# Designing a nanobody against a DUF4258 protein

The target is a bacterial DUF4258 domain-containing protein.

Target sequence: MYMNKFIWTNHALKRLKDRKIAESFANNTLESPDERFENTDGTIKLKKKLENQTATAIIKNNDKEESVVLSFWLDPPNPGTRDFKDKQRYKEMKKSSLLRKFWLTFLNQIGL

Starting nanobody, numbered sequentially rather than by an antibody scheme: EVQLVESGGGLVQAGGSLRLSCVASGITIDDDIMAWYRQPPGNERDWVATIVGDLIDYADSVKGRFTVSRDNAKNTLYLQMNSLEPEDTATYYCWDIERDIWGQGTLVTVSS

The two are predicted to dock like this:
Amino acid sequence: MYMNKFIWTNHALKRLKDRKIAESFANNTLESPDERFENTDGTIKLKKKLENQTATAIIKNNDKEESVVLSFWLDPPNPGTRDFKDKQRYKEMKKSSLLRKFWLTFLNQIGL
Amino acid sequence: EVQLVESGGGLVQAGGSLRLSCVASGITIDDDIMAWYRQPPGNERDWVATIVGDLIDYADSVKGRFTVSRDNAKNTLYLQMNSLEPEDTATYYCWDIERDIWGQGTLVTVSS
Repeated sequence: MYMNKFIWTNHALKRLKDRKIAESFANNTLESPDERFENTDGTIKLKKKLENQTATAIIKNNDKEESVVLSFWLDPPNPGTRDFKDKQRYKEMKKSSLLRKFWLTFLNQIGL
Repeated sequence: EVQLVESGGGLVQAGGSLRLSCVASGITIDDDIMAWYRQPPGNERDWVATIVGDLIDYADSVKGRFTVSRDNAKNTLYLQMNSLEPEDTATYYCWDIERDIWGQGTLVTVSS
């Protein structure tokens, strides 16, 4: 079994920083993924189930058979990140939509 | 609701141009790895292009004719399609690879 060396793009390193993920943690996670899916564009999705999160990486092998990391994230996302704020905003939008739909249905039932 | 909505498809003569839009709602897609795929009638989805940060990779069949761009202010991914051929006839989908969310697709029909 070969332990592939992972090469991090500037984009992927930026995404780690934005997501408050340590590079050492991400590298350790990538050494033993639970799932591997290949896309037709040549990208590979790696997943690992952790205690409270699922880690996902997008990689692509270059011509030298080196694994280049394009992105890495956690779900659920870490607090204080854009991903976390997006998930919270989605929850609030869905909650607001359900309350609005309930109100409109209620008005229709009583003839208003 | 978190969703991607493609638009801009339609009927066009060979040699013509169309610009597709993929508008995201409920999430912010800037910096996400995004892709365009297409499904010709009766066939499997084929990869068209992938954007990673500022870098864009295209399928050989569309290179030089198609251009991907992103407008973060509008939370929108674009596909500019020039020099269209009948073989480009397909339903076009955008995909946020990092969130695993697909749009519903927009049909492009290229007549000879």

All structures and binding effects here are computed, not measured.

## Round 1

Q: How would you describe the predicted impact of the nanobody's CDR3 change p.Glu98Asp on binding?

A: Negative, most likely. Glu98 forms salt bridges with target Arg15 and Arg19, hydrogen-bonds to Ser71 and rests against Trp73. Aspartate keeps the charge but is one carbon shorter, so it may struggle to reach these partners, though the variant's pose is too uncertain to tell. The starting design remains the incumbent.

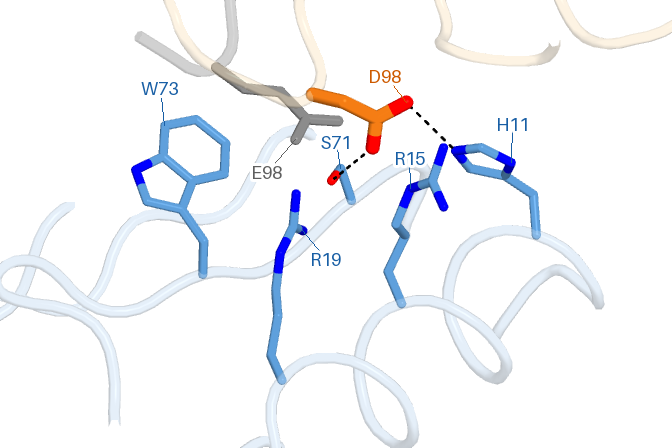
The site of p.Glu98Asp with target Arg15, Arg19, Ser71 and Trp73, showing the old side chain in gray, the new one in orange and target residues in blue. Only one of the repeated predictions is pictured each time, with dashes for its possible hydrogen bonds; the text counts only contacts that most of the models share.

## Round 2

Q: Is the CDR2 variant p.Thr50Lys expected to retain less affinity than the incumbent?

A: No, about the same. Thr50 hydrogen-bonds to target Asp41, while lysine forms a salt bridge there and touches Thr43. It also nears the target's positive Lys60, and binder Tyr37 loses its hydrogen bond to target Thr40. Gains and costs seem to cancel, and Thr50 stays.

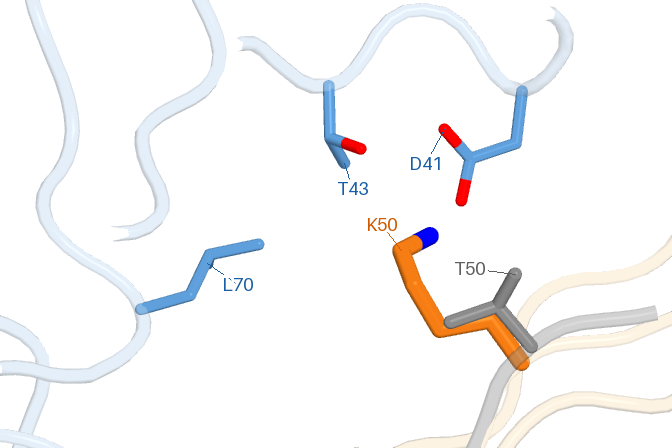
The change p.Thr50Lys beside target Asp41, Thr43 and Leu70.

## Round 3

Q: Would p.Asp31Trp, in CDR1, be predicted to bind better or worse than the incumbent?

A: Neither; about the same. Tryptophan keeps the backbone hydrogen bond to target His11 and lies against Lys14 and Arg15. It gives up aspartate's salt bridge with target Lys14 but removes a negative charge near Asp18, plausibly an even trade. Asp31 stays.

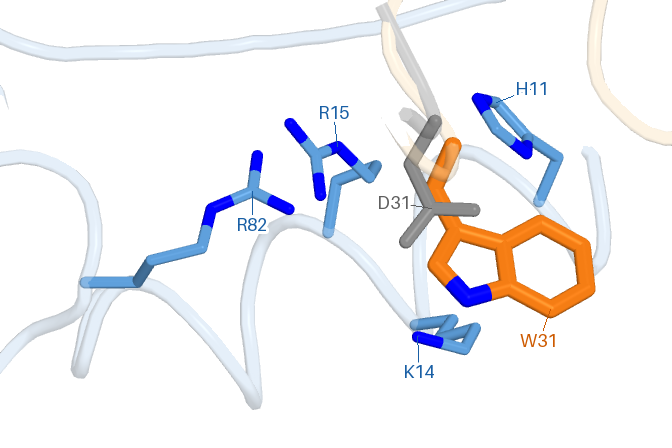
The change p.Asp31Trp with target His11, Lys14 and Arg15.

## Round 4

Q: What impact on binding is predicted for p.Ile27Asn, in CDR1?

A: Negligible, most likely. Ile27 only grazes target Asp86 and Arg89. Asparagine sits more firmly against Asp86, but binder Thr28 loses its backbone hydrogen bond to that residue and binder Val2 leaves target Tyr90. The change is dropped.

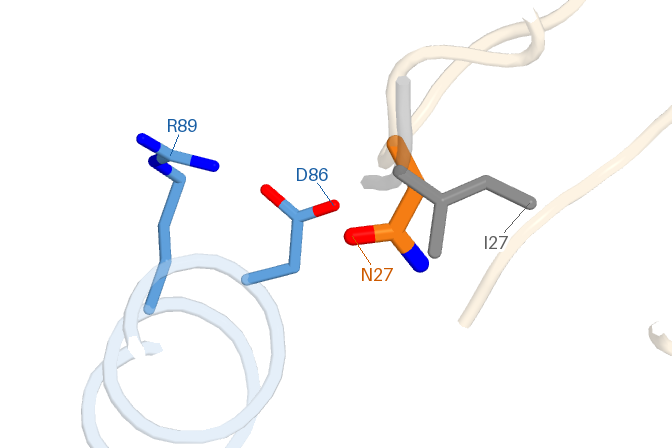
The change p.Ile27Asn near target Asp86 and Arg89.

## Round 5

Q: Does the CDR3 variant p.Ile97Ser retain less predicted affinity than the incumbent?

A: No, it retains about as much. Serine trades isoleucine's contact with target Ile58 for a backbone hydrogen bond to Lys45, while binder Asp30 and Asp32 each lose a bond to target Arg82. The even result suggests that isoleucine's hydrophobic contact is replaceable. The incumbent stands.

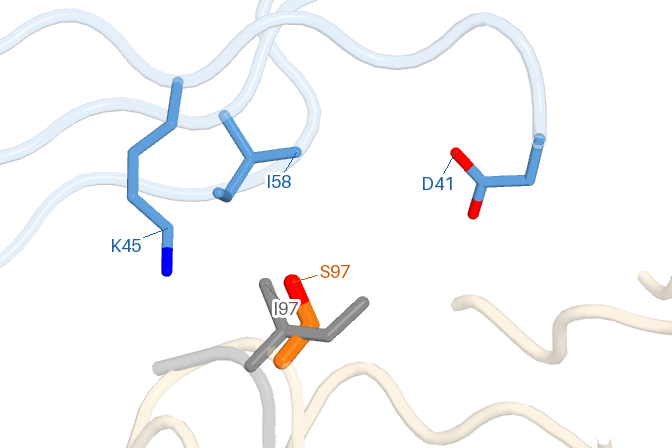
The change p.Ile97Ser with target Asp41, Lys45 and Ile58.

## Round 6

Q: Should p.Ile97Arg, at the same position, bind better or worse than the incumbent?

A: Far better, by prediction. Arginine preserves the contact with target Ile58 and adds a salt bridge to Asp41 and a hydrogen bond to Thr43. Binder Tyr37 also gains a hydrogen bond to target Asn39. Arginine probably suits this site because its long stem can pack against a strand while its charged tip reaches an acidic loop residue. This variant becomes the incumbent.

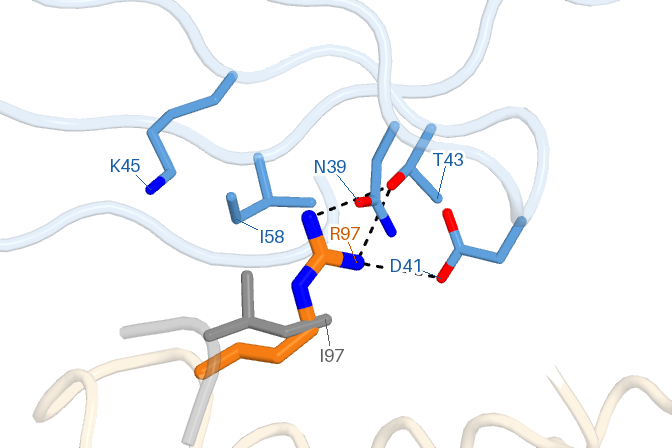
The change p.Ile97Arg among target Asn39, Asp41, Thr43 and Ile58.

## Round 7

Q: How would you describe the predicted effect of the CDR1 change p.Gly26Val on binding?

A: Positive, most likely. Glycine, with no side chain, hardly meets target Asp86 and Arg89. Valine nestles against Arg89, Tyr90 and Met93 on that helix, and its backbone hydrogen-bonds to Arg89. Binder Glu1 now touches target Met93, and binder Gln3 replaces Val2 against target Tyr90. Covering this largely nonpolar patch is the likely benefit. Val26 joins Arg97 in the incumbent.

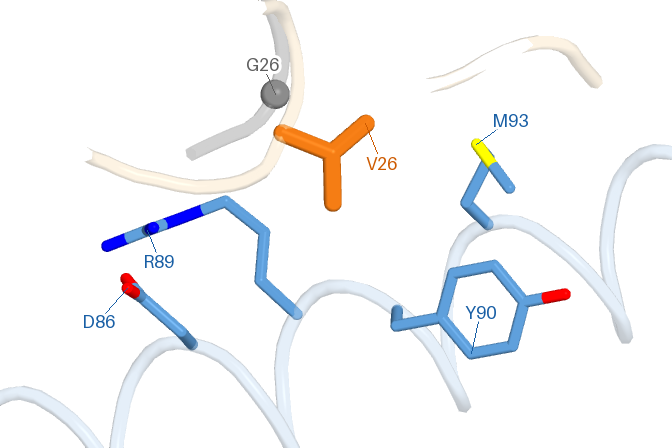
The change p.Gly26Val with target Arg89, Tyr90 and Met93.

## Round 8

Q: Is the CDR2 variant p.Gly53Thr expected to retain less affinity than the incumbent?

A: Yes, it retains less. Threonine hydrogen-bonds to target His11, which glycine only brushes. However, binder Val52 loses contact with target Leu70, and binder Arg97 with target Asn39. A branched side chain may shift the loop at a cost greater than the new bond is worth. Gly53 stays.

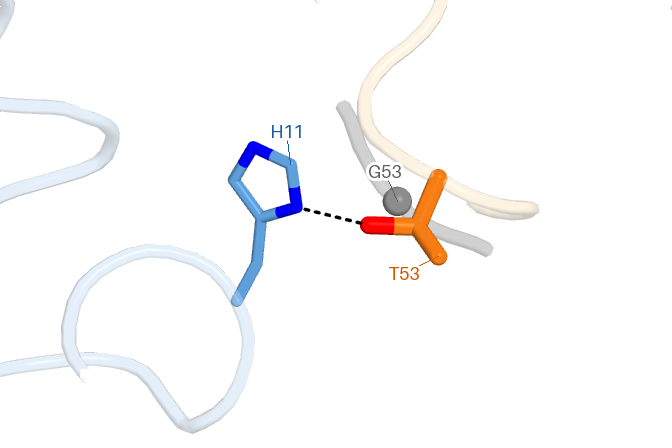
The change p.Gly53Thr next to target His11.

## Round 9

Q: Would p.Glu98Arg, in CDR3, be predicted to bind better or worse than the incumbent?

A: Worse. Arginine still touches target Trp73 and finds a salt bridge with Asp83, but it forfeits glutamate's bridges to Arg15 and Arg19 and hydrogen bonds to Ser71 and Trp73. It also puts a positive charge beside Arg19. Together with round 1, this suggests that the site needs both glutamate's charge and its length. Glu98 stays.

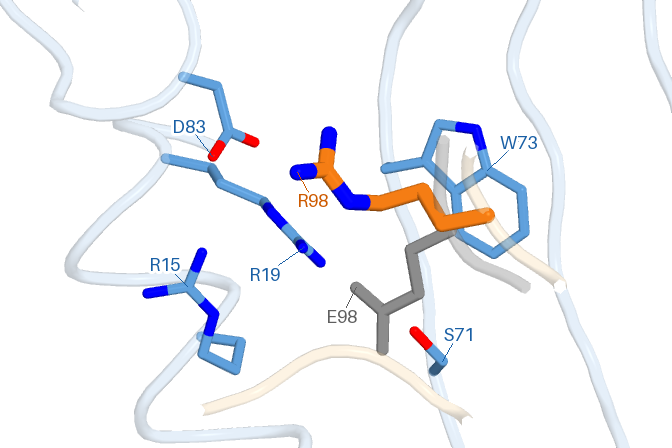
The change p.Glu98Arg with target Arg15, Arg19, Trp73 and Asp83.

## Round 10

Q: What is the expected impact of p.Asp57Ser, in CDR2, on binding?

A: Negligible, most likely. The salt bridge to target Lys60 disappears, and serine makes no lasting contact of its own. That bridge seems to contribute little, as is common when water can satisfy both charges. The incumbent keeps Asp57.

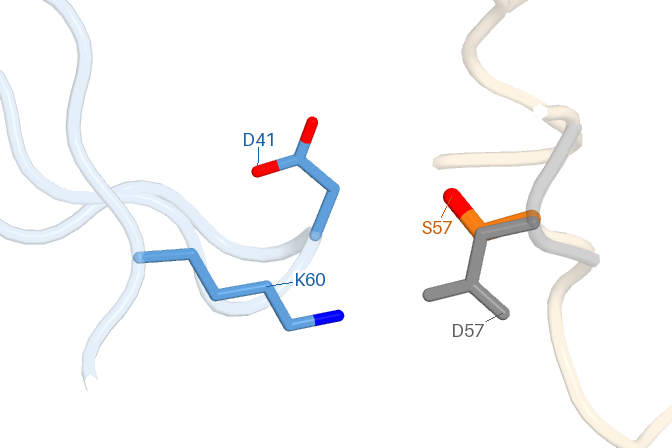
The change p.Asp57Ser near target Asp41 and Lys60.

## Round 11

Q: Does the CDR1 variant p.Asp32Trp retain less predicted affinity than the incumbent?

A: Yes, far less. In the incumbent, Asp32 forms salt bridges with target Arg15, Arg19 and Arg82. Tryptophan merely leans on Arg15 and Asp83, and binder Thr28 loses a backbone hydrogen bond to target Arg82. A bulky neutral ring apparently cannot replace a carboxylate amid so much positive charge. The change is dropped.

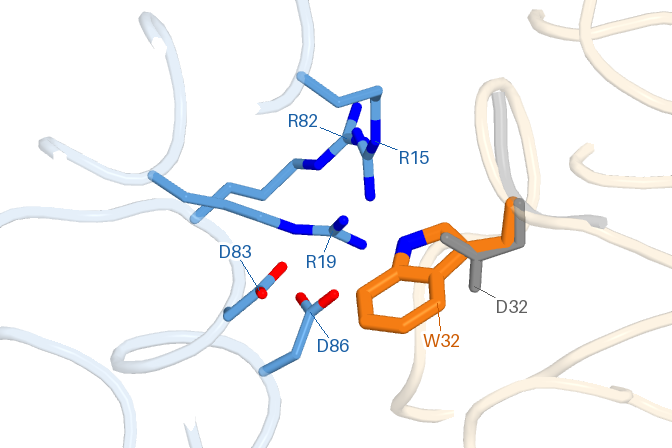
The change p.Asp32Trp among target Arg15, Arg19, Arg82 and Asp83.

## Round 12

Q: Should p.Arg97Tyr, in CDR3, bind better or worse than the incumbent?

A: Neither; it is predicted to bind about the same. Tyrosine gives up arginine's contacts with target Asn39, Thr43 and Ile58, but it touches Asp41 and replaces the salt bridge with a hydrogen bond. Reaching Asp41 with a polar group may therefore matter more than carrying a charge. Arg97 stays.

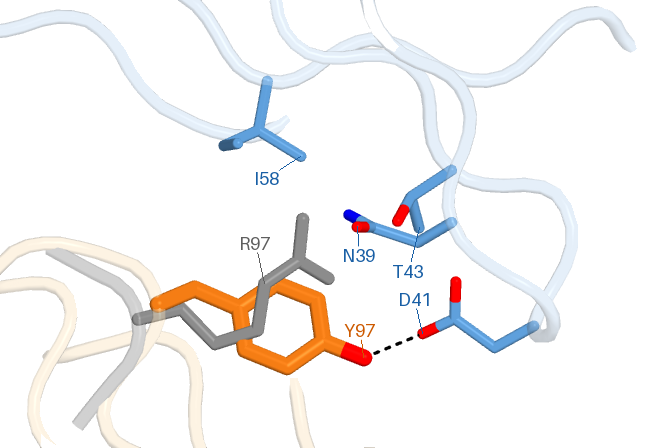
The change p.Arg97Tyr with target Asn39, Asp41, Thr43 and Ile58.

## Round 13

Q: How would you describe the predicted impact of p.Arg97Leu on binding?

A: Negative, most likely. Leucine makes only a backbone hydrogen bond to target Lys45, and binder Tyr37 loses its bond to target Asn39. The likely problem is that a hydrocarbon side chain cannot bond to target Asp41 or Thr43 as arginine does. The incumbent stands.

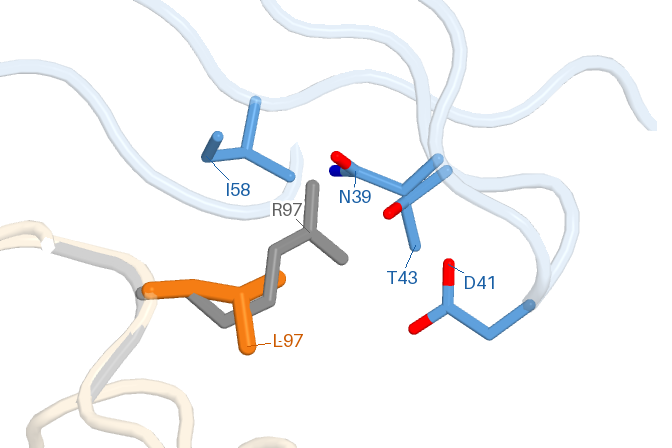
The change p.Arg97Leu beside target Asn39, Asp41, Thr43 and Ile58.

## Round 14

Q: Is the CDR2 variant p.Gly53Ser expected to retain less affinity than the incumbent?

A: No, about the same. Serine touches target His11 more fully than glycine does, while binder Val52 loses its own contact there. Unlike threonine, serine leaves Val52 against target Leu70, so the position may tolerate a small, unbranched side chain. Gly53 stays.

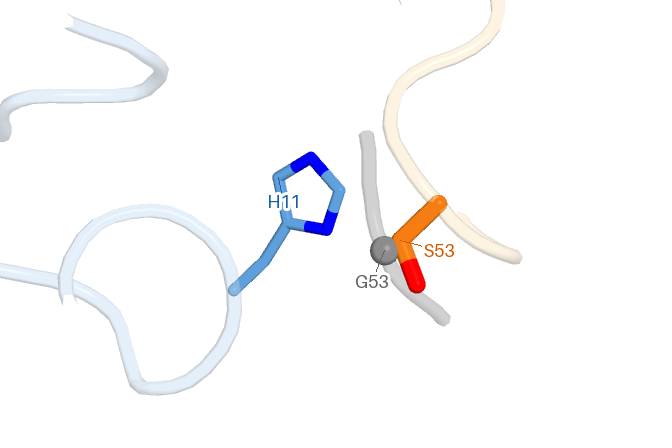
The change p.Gly53Ser next to target His11.

## Round 15

Q: Would p.Arg97Ile, which restores the starting residue, be predicted to bind better or worse than the incumbent?

A: Worse. Isoleucine keeps the contact with target Ile58 but loses those with Asn39, Asp41 and Thr43, and binder Tyr37 again loses its bond to target Asn39. This supports the idea that arginine's advantage lies in its polar tip. Arg97 stays.

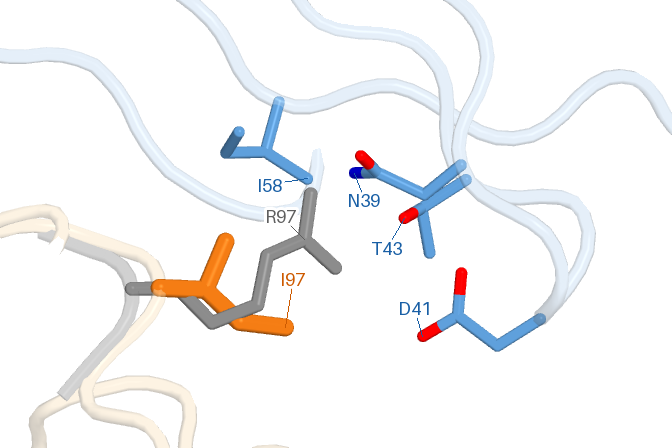
The change p.Arg97Ile among target Asn39, Asp41, Thr43 and Ile58.

## Round 16

Q: What impact on binding is predicted for p.Asp32Pro, in CDR1?

A: Strongly negative, most likely. The salt bridges to target Arg15, Arg19 and Arg82 vanish, and proline scarcely reaches Arg15. Binder Thr28 and Asp30 also lose backbone hydrogen bonds to target Arg82. Proline may distort the loop, but the similar result with tryptophan points to the missing carboxylate as the shared cause. Asp32 stays.

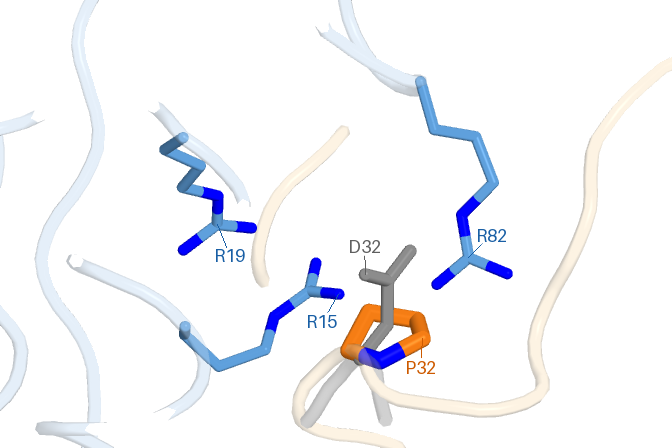
The change p.Asp32Pro with target Arg15, Arg19 and Arg82.

## Round 17

Q: Does the CDR3 variant p.Arg97Ser retain less predicted affinity than the incumbent?

A: Yes, it retains less. A backbone hydrogen bond to target Lys45 replaces all of arginine's contacts. Serine is polar but presumably too short to reach target Asp41. It matches isoleucine in round 5, and both fall below arginine. The incumbent stands.

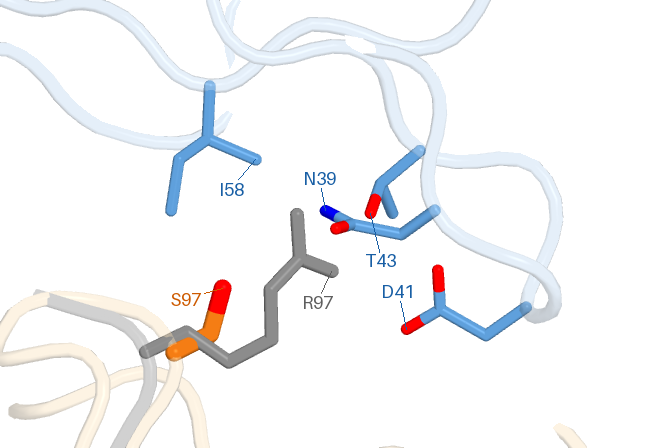
The change p.Arg97Ser near target Asn39, Asp41, Thr43 and Ile58.

## Round 18

Q: Should p.Asp30Arg, in CDR1, bind better or worse than the incumbent?

A: Better, by prediction. The backbone hydrogen bond to target Arg82 survives, but aspartate's salt bridge with that residue gives way to a pair of neighbouring positive charges. These contacts do not explain the gain, though they suggest that the bridge is dispensable. Arg30 joins Val26 and Arg97 in the incumbent.

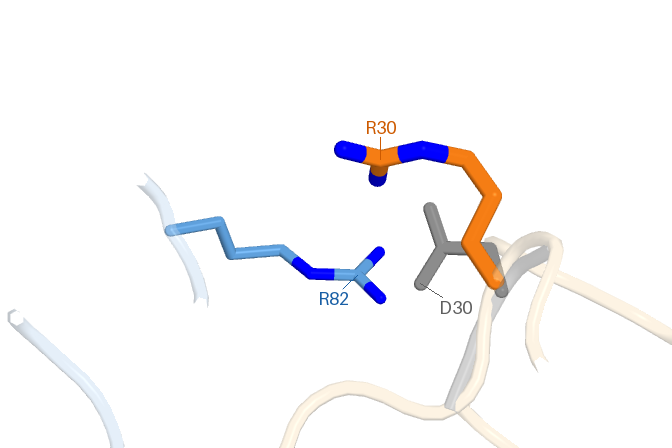
The change p.Asp30Arg beside target Arg82.

## Round 19

Q: How would you describe the predicted impact of p.Asp31Trp on binding, now made in the current incumbent?

A: Negative, most likely. Tryptophan again keeps the backbone hydrogen bond to target His11 and exchanges the Lys14 salt bridge for packing. This time, binder Thr28 and Arg30 also lose their backbone hydrogen bonds to target Arg82. The change is neutral in round 3, so its cost seems to depend on the surrounding sequence, perhaps because the altered CDR1 accommodates the ring less easily. Asp31 stays.

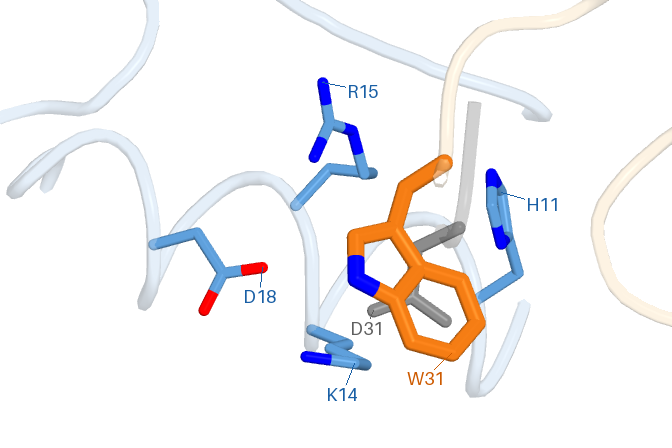
The change p.Asp31Trp with target His11, Lys14, Arg15 and Asp18.

## The final design

The best design carries p.Gly26Val, p.Asp30Arg and p.Ile97Arg. It is predicted to bind far better than the starting nanobody, and its interface is modelled with confidence.

Final sequence: EVQLVESGGGLVQAGGSLRLSCVASVITIRDDIMAWYRQPPGNERDWVATIVGDLIDYADSVKGRFTVSRDNAKNTLYLQMNSLEPEDTATYYCWDRERDIWGQGTLVTVSS

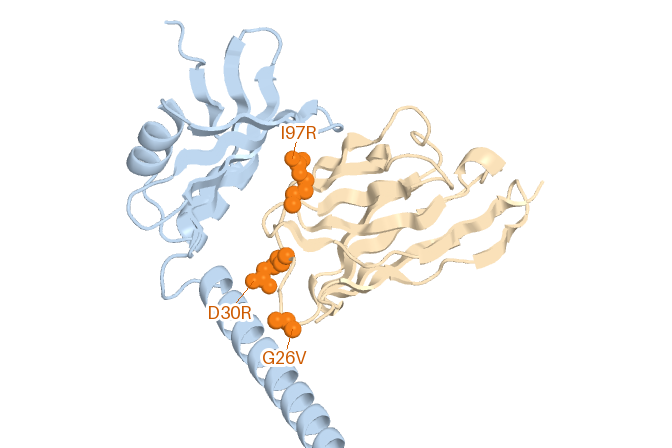
The final complex, with the target in pale blue, the binder in pale orange and side chains that differ from the start as orange spheres.

## What this target wants from a binder

The predictions favor acidic side chains facing the target's cluster of Arg15, Arg19 and Arg82. Binder Asp32 and Glu98 fill this role, and position 98 appears to need glutamate's full reach. At binder position 97, they favor a long side chain that can bond to target Asp41: arginine, with tyrosine about equal. At position 26, the small hydrophobic valine suits the helical patch of target Arg89, Tyr90 and Met93.

Other salt bridges appear to matter less. Binder Asp57 can give way to serine, and position 30 fares better with arginine than aspartate, for reasons the contacts leave open.

The predictions argue against removing the charge at binder position 32, shortening or reversing the acid at 98, and placing a short or purely hydrocarbon side chain at 97. They also disfavor threonine at 53 and, in the final sequence, tryptophan at 31, both of which come with lost contacts at nearby binder residues.